Tuning an antibody against an HMA domain-containing protein

The starting design was an antibody Fv that sat against several loops and the adjoining strand and helix residues of an HMA domain-containing protein from Bacteroidota. All structures and binding changes described here were computed, and none was measured.

Target sequence: MNTVFTIEPGVEVLVFRTNIRFKKDLRQVSAALDNTPGIRRWNVDREDTDKVLRIESTRLQPADIIQLITAAGFHCEELPE

Starting antibody: VH: QVQLQESGPGLVKPSETLSLTCTVSGFINEWDLLHWVRQAPGKGLEWLGVIRYDGSTHYNTPFTSRLTISVDTSKNQFSLKLSSVTAADTAVYYCAREDSKTPFHWGQGTLVTVSS VL: EIVLTQSPDFQSVTPKEKVTITCRASQSVGKSLHWYQQKPDQSPKLLIKHASTLESGIPSRFSGSGSGTDFTLTINSLEAEDAATYYCQQDFSYPLTFGQGTKLEIK

Residues are numbered sequentially along each chain, without an antibody numbering scheme. Heavy-chain W31 lay against target E8 and P9, and heavy-chain S100 hydrogen-bonded to the same loop. Heavy-chain L33, E98 and D99 gathered around target R40, while heavy-chain H58 hydrogen-bonded to the backbone of target D34. Light-chain Y94 met target N35 and P37, and light-chain H50 and F92 rested on target R59 and L60, respectively. Each step made one mutation in the parent sequence, meaning the best design up to that point.

The first step, heavy-chain D99G in CDR-H3, lowered predicted affinity. D99 had hydrogen-bonded to target R40 through its backbone, and the variant could not be placed on the target with confidence. Glycine retains the backbone groups but is much more flexible, so it may have loosened the loop that presented them. The mutation was dropped.

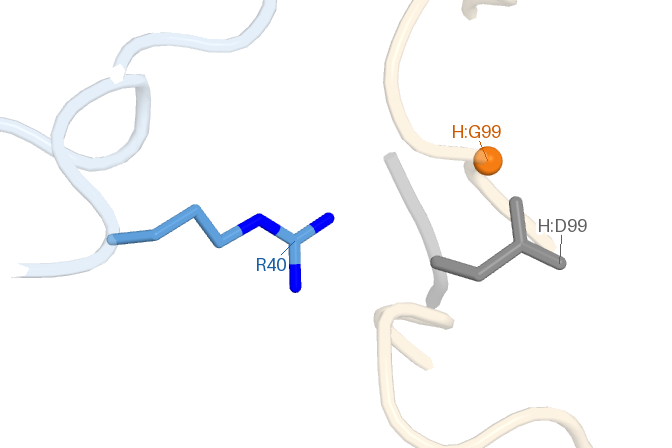
Heavy-chain D99G is shown beside target R40, with the old side chain in gray, the new one in orange and target residues in blue. Throughout, dashed lines are the polar contacts of just the one model drawn; a bond that most other predictions lack is treated as absent in the text.

With light-chain Y94D, in CDR-L3, predicted affinity fell. The tyrosine had made backbone hydrogen bonds with target N35 and packed against N35 and P37. No reliable pose emerged for the variant. A short, charged aspartate probably could not replace a broad ring against proline, and Y94 stayed.

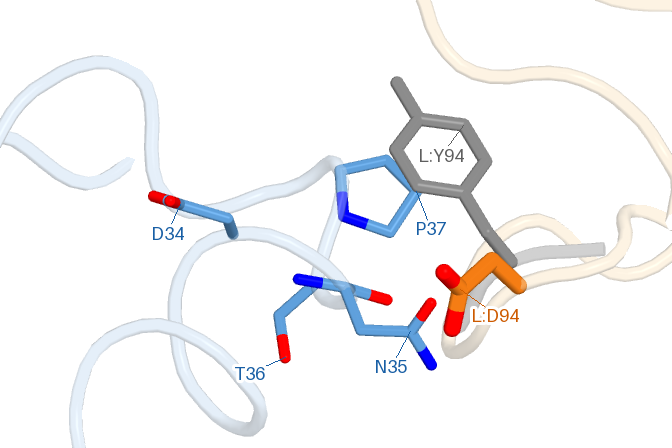
Light-chain Y94D is overlaid on the parent pose near target D34, N35, T36 and P37.

Light-chain Y94V also reduced predicted affinity. Valine is nonpolar, yet the contacts with target N35 and P37 again gave way to an uncertain placement. This suggested that charge was not the whole problem with aspartate, since both replacements lacked the reach and flat face of tyrosine.

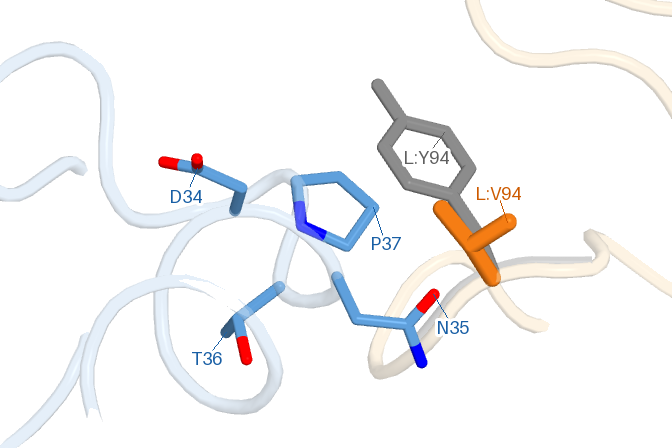
Light-chain Y94V is superimposed on the parent pose beside target D34, N35, T36 and P37.

Next came light-chain F92Y, also in CDR-L3, and predicted affinity dropped. F92 had packed against target L60, whereas the variant had no dependable binding geometry. Tyrosine adds only a hydroxyl, which may have crowded the site or been costly to bury beside leucine. The parent sequence was retained.

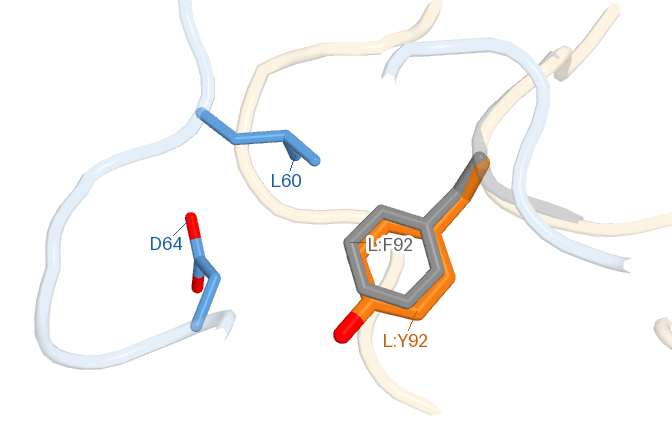
Light-chain F92Y is laid over the parent pose with target L60 and D64.

Heavy-chain S100L, in CDR-H3, left predicted affinity about the same. Serine had touched target E8 and hydrogen-bonded to it and to the P9 backbone; leucine packed against target V11 instead. Light-chain S28 gained a hydrogen bond to target Q67, and light-chain F92 reached target L68. However, heavy-chain W31 lost target P9, and heavy-chain E30 came near the like charge of target E8. Gains and losses plausibly cancelled, and the mutation was not kept.

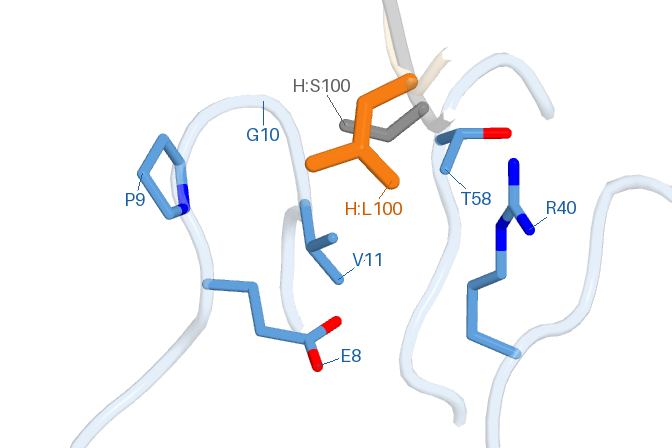
Heavy-chain S100L appears among target E8, P9, G10, V11, R40 and T58.

Predicted affinity fell with light-chain F92G. This removed the entire side chain that had rested on target L60, and no convincing complex was modelled. Lost hydrophobic contact was a likely cause, perhaps compounded by a more flexible loop.

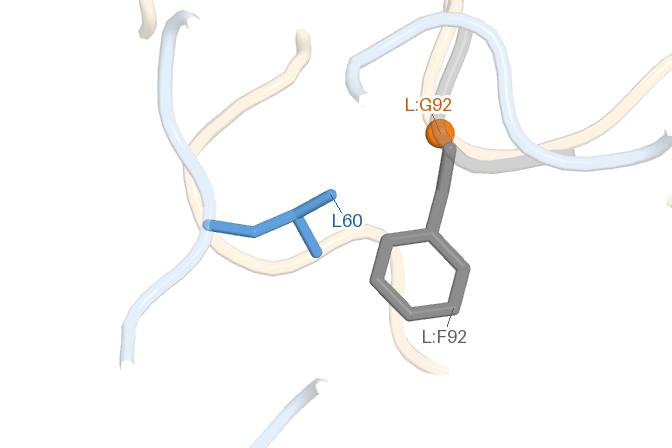
Light-chain F92G is shown next to target L60.

The following step, light-chain Y94L, brought a fall in predicted affinity. Leucine offered more nonpolar bulk than valine, but no trustworthy pose showed it taking over the contacts with target N35 and P37. Hydrophobicity alone seemed insufficient here, although these variants did not separate the value of the tyrosine ring from that of its hydroxyl.

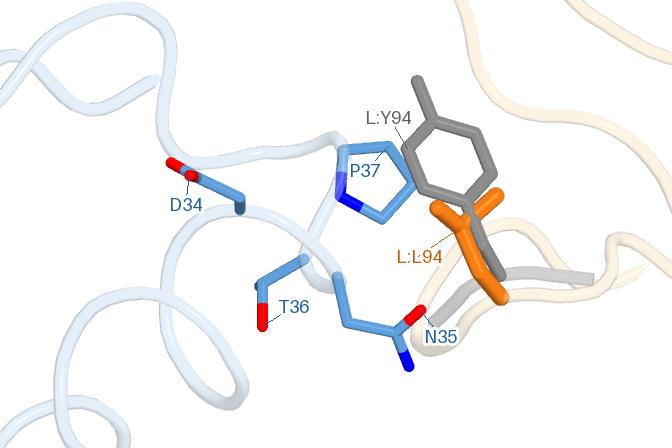
Light-chain Y94L is placed on the parent pose alongside target D34, N35, T36 and P37.

After heavy-chain S100H, predicted affinity was essentially unchanged. Histidine lay against target P9 in place of serine's hydrogen bonds to E8 and P9, and light-chain F92 again picked up target L68. Two quite different replacements had now been tolerated, implying that those hydrogen bonds were replaceable. Exposed polar groups can bond to water instead, so pairing them often yields little. Serine remained in the parent sequence.

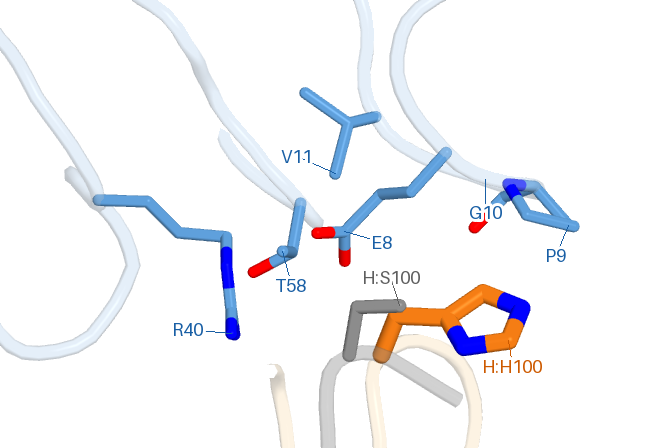
Heavy-chain S100H is drawn with target E8, P9, G10, V11, R40 and T58.

Light-chain F92E lowered predicted affinity. Where phenylalanine had covered target L60, the position of glutamate was uncertain. A carboxylate is expensive to strip of water, and leucine offers it no polar partner, which could account for the result.

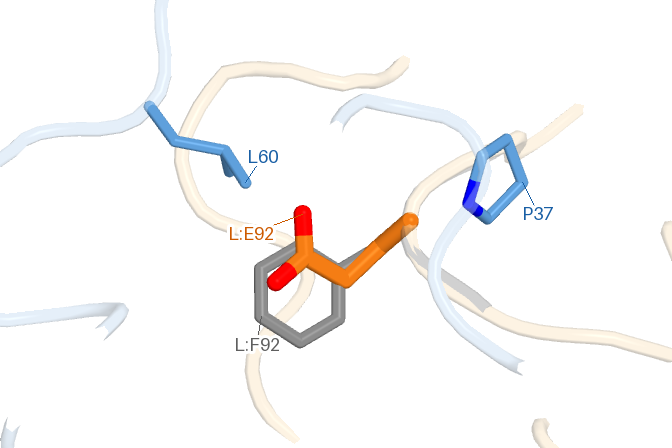
Light-chain F92E is overlaid on the parent pose near target P37 and L60.

When light-chain L96D was tried in CDR-L3, predicted affinity declined. L96 had only grazed target P37, so that contact hardly explained why the variant lacked a reliable pose. This position commonly lies where the two antibody chains meet, and a charge there may have disturbed their packing. Leucine was retained.

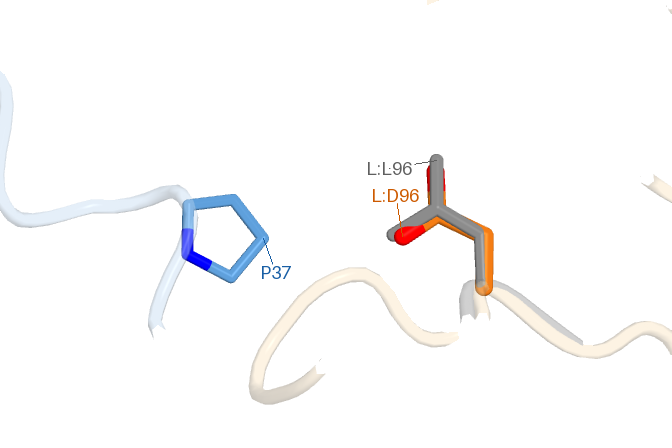
Light-chain L96D is superimposed on the parent pose by target P37.

Heavy-chain D99K sent predicted affinity down. The parent's backbone hydrogen bond to target R40 could not be traced in the variant, whose placement was doubtful. Lysine might have repelled the arginine, but neutral glycine had also done worse. An explanation covering both was that aspartate helped through its negative charge or by shaping CDR-H3.

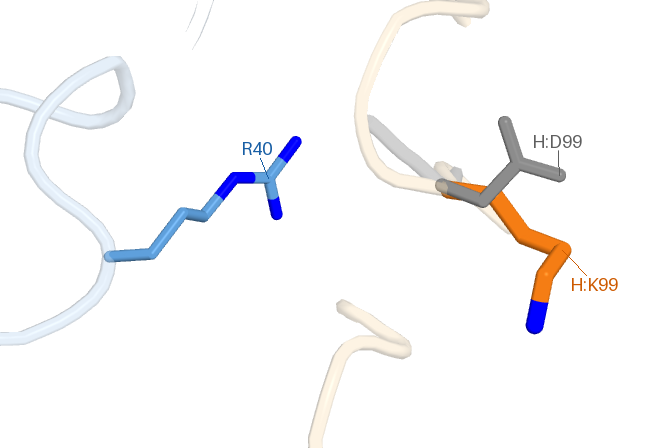
Heavy-chain D99K is laid onto the parent pose beside target R40.

With light-chain F92I, predicted affinity fell as well. Isoleucine kept the hydrophobic character of the residue facing target L60, yet gave no well-defined complex. Since tyrosine, glycine and glutamate had also lost ground, the site appeared to favor the particular shape of an unsubstituted aromatic ring. The starting design was still the parent sequence.

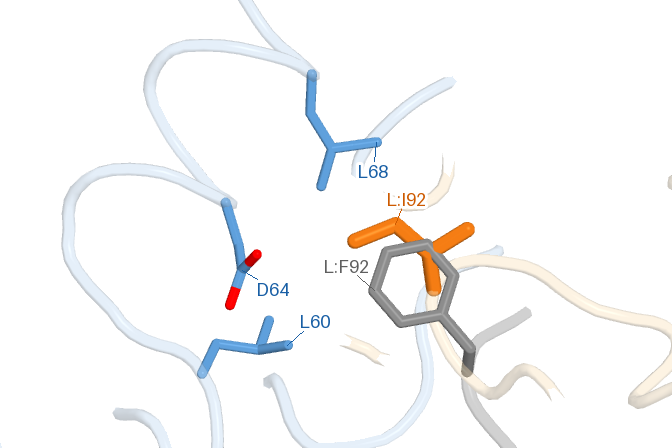
Light-chain F92I is shown with target L60, D64 and L68.

Heavy-chain K101T, in CDR-H3, produced a large rise in predicted affinity. Lysine had scarcely reached target G10, whereas threonine packed against P9. Contacts changed in CDR-H1 too: heavy-chain E30 formed a salt bridge with target R41, and heavy-chain W31 exchanged target P9 for V11 and R40. Replacing a long, positive side chain with a compact, neutral one may have let the heavy chain settle better against this arginine-bearing surface. The variant became the parent sequence.

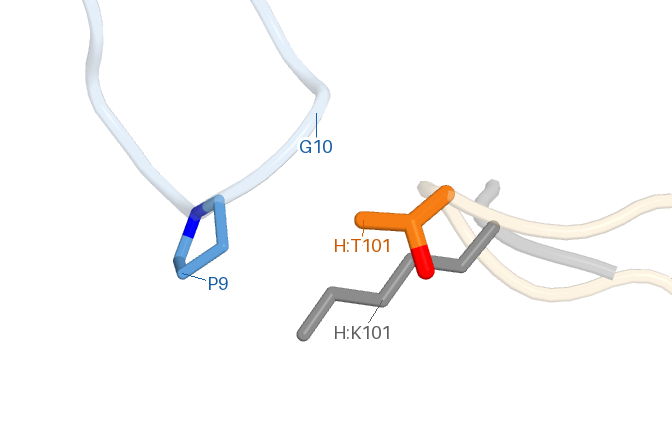
Heavy-chain K101T is drawn beside target P9 and G10.

On that background, heavy-chain E98D raised predicted affinity further. Both the old and new CDR-H3 residues formed salt bridges with target R40 and R59, so the charge pairing was conserved. Elsewhere, heavy-chain L33 gained contact with target P37. Aspartate is one methylene shorter and may have held the same partners with less flexibility while allowing a closer fit. It was carried forward with K101T.

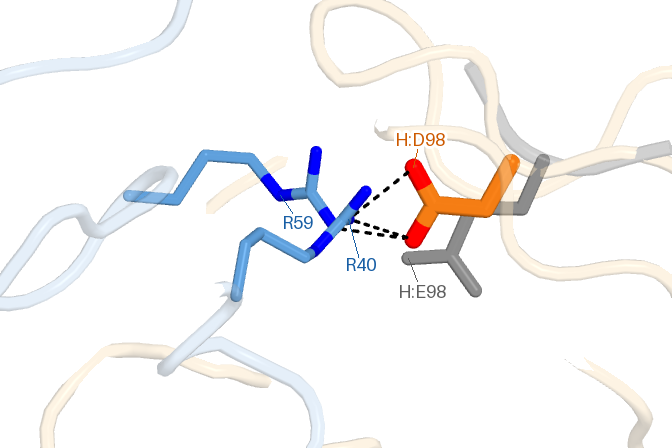
Heavy-chain E98D appears with target R40 and R59.

Predicted affinity rose with light-chain H50S, in CDR-L2. Histidine had packed against target R59, and serine only brushed it. Heavy-chain P103 now lay against that arginine, while heavy-chain S100 lost its hydrogen bond to the target P9 backbone. The smaller residue perhaps gave R59 room to sit more favorably against CDR-H3, an example of how giving up one contact can permit another. This mutation joined the parent sequence.

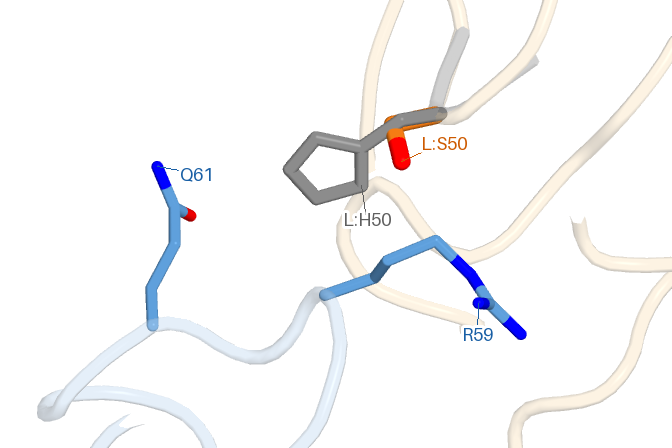
Light-chain H50S is shown near target R59 and Q61.

Heavy-chain W31F, in CDR-H1, made no appreciable difference to predicted affinity. In the parent, tryptophan packed against target E8, V11 and R40 and hydrogen-bonded to E56. Phenylalanine kept that packing and a backbone hydrogen bond to R40, and also lay against target I7, R41 and E56. Lacking the indole NH, it made no hydrogen bond to E56, a loss the wider packing may have offset. Tryptophan stayed.

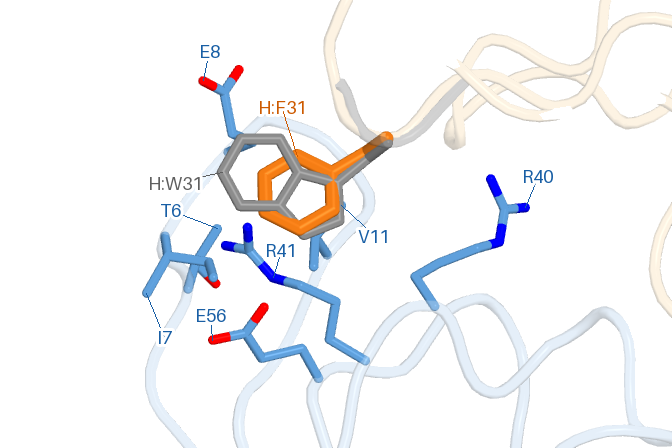
Heavy-chain W31F is drawn among target T6, I7, E8, V11, R40, R41 and E56.

The best design combined heavy-chain K101T and E98D with light-chain H50S. Its predicted affinity was far above that of the starting design, and its interface was modelled with confidence.

Final antibody: VH: QVQLQESGPGLVKPSETLSLTCTVSGFINEWDLLHWVRQAPGKGLEWLGVIRYDGSTHYNTPFTSRLTISVDTSKNQFSLKLSSVTAADTAVYYCARDDSTTPFHWGQGTLVTVSS VL: EIVLTQSPDFQSVTPKEKVTITCRASQSVGKSLHWYQQKPDQSPKLLIKSASTLESGIPSRFSGSGSGTDFTLTINSLEAEDAATYYCQQDFSYPLTFGQGTKLEIK

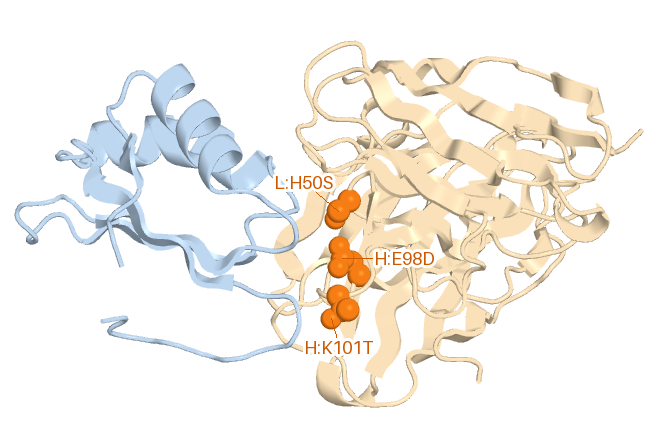
The whole final complex shows the target in pale blue and the antibody in pale orange, with side chains that differ from the start as orange spheres.

Taken together, the predictions favored acidic partners for the target's arginines: heavy-chain E30 for R41, heavy-chain D98 for R40 and R59, and light-chain D91 for R59. Of these, only position 98 was varied, and the shorter acid did better. They also favored compact, neutral residues nearby, with threonine at heavy-chain 101 and serine at light-chain 50, and aspartate over glycine or lysine at heavy-chain 99.

Aromatic residues supplied much of the modelled packing: tryptophan or phenylalanine at heavy-chain 31 against target E8, V11 and R40, light-chain F92 against target L60, D64 and L68, and light-chain Y94 against target N35 and P37. Heavy-chain 100 was permissive, accepting serine, leucine or histidine. The predictions argued against replacing either light-chain ring with a small, aliphatic or acidic residue, adding a hydroxyl to light-chain F92, or putting aspartate at light-chain 96.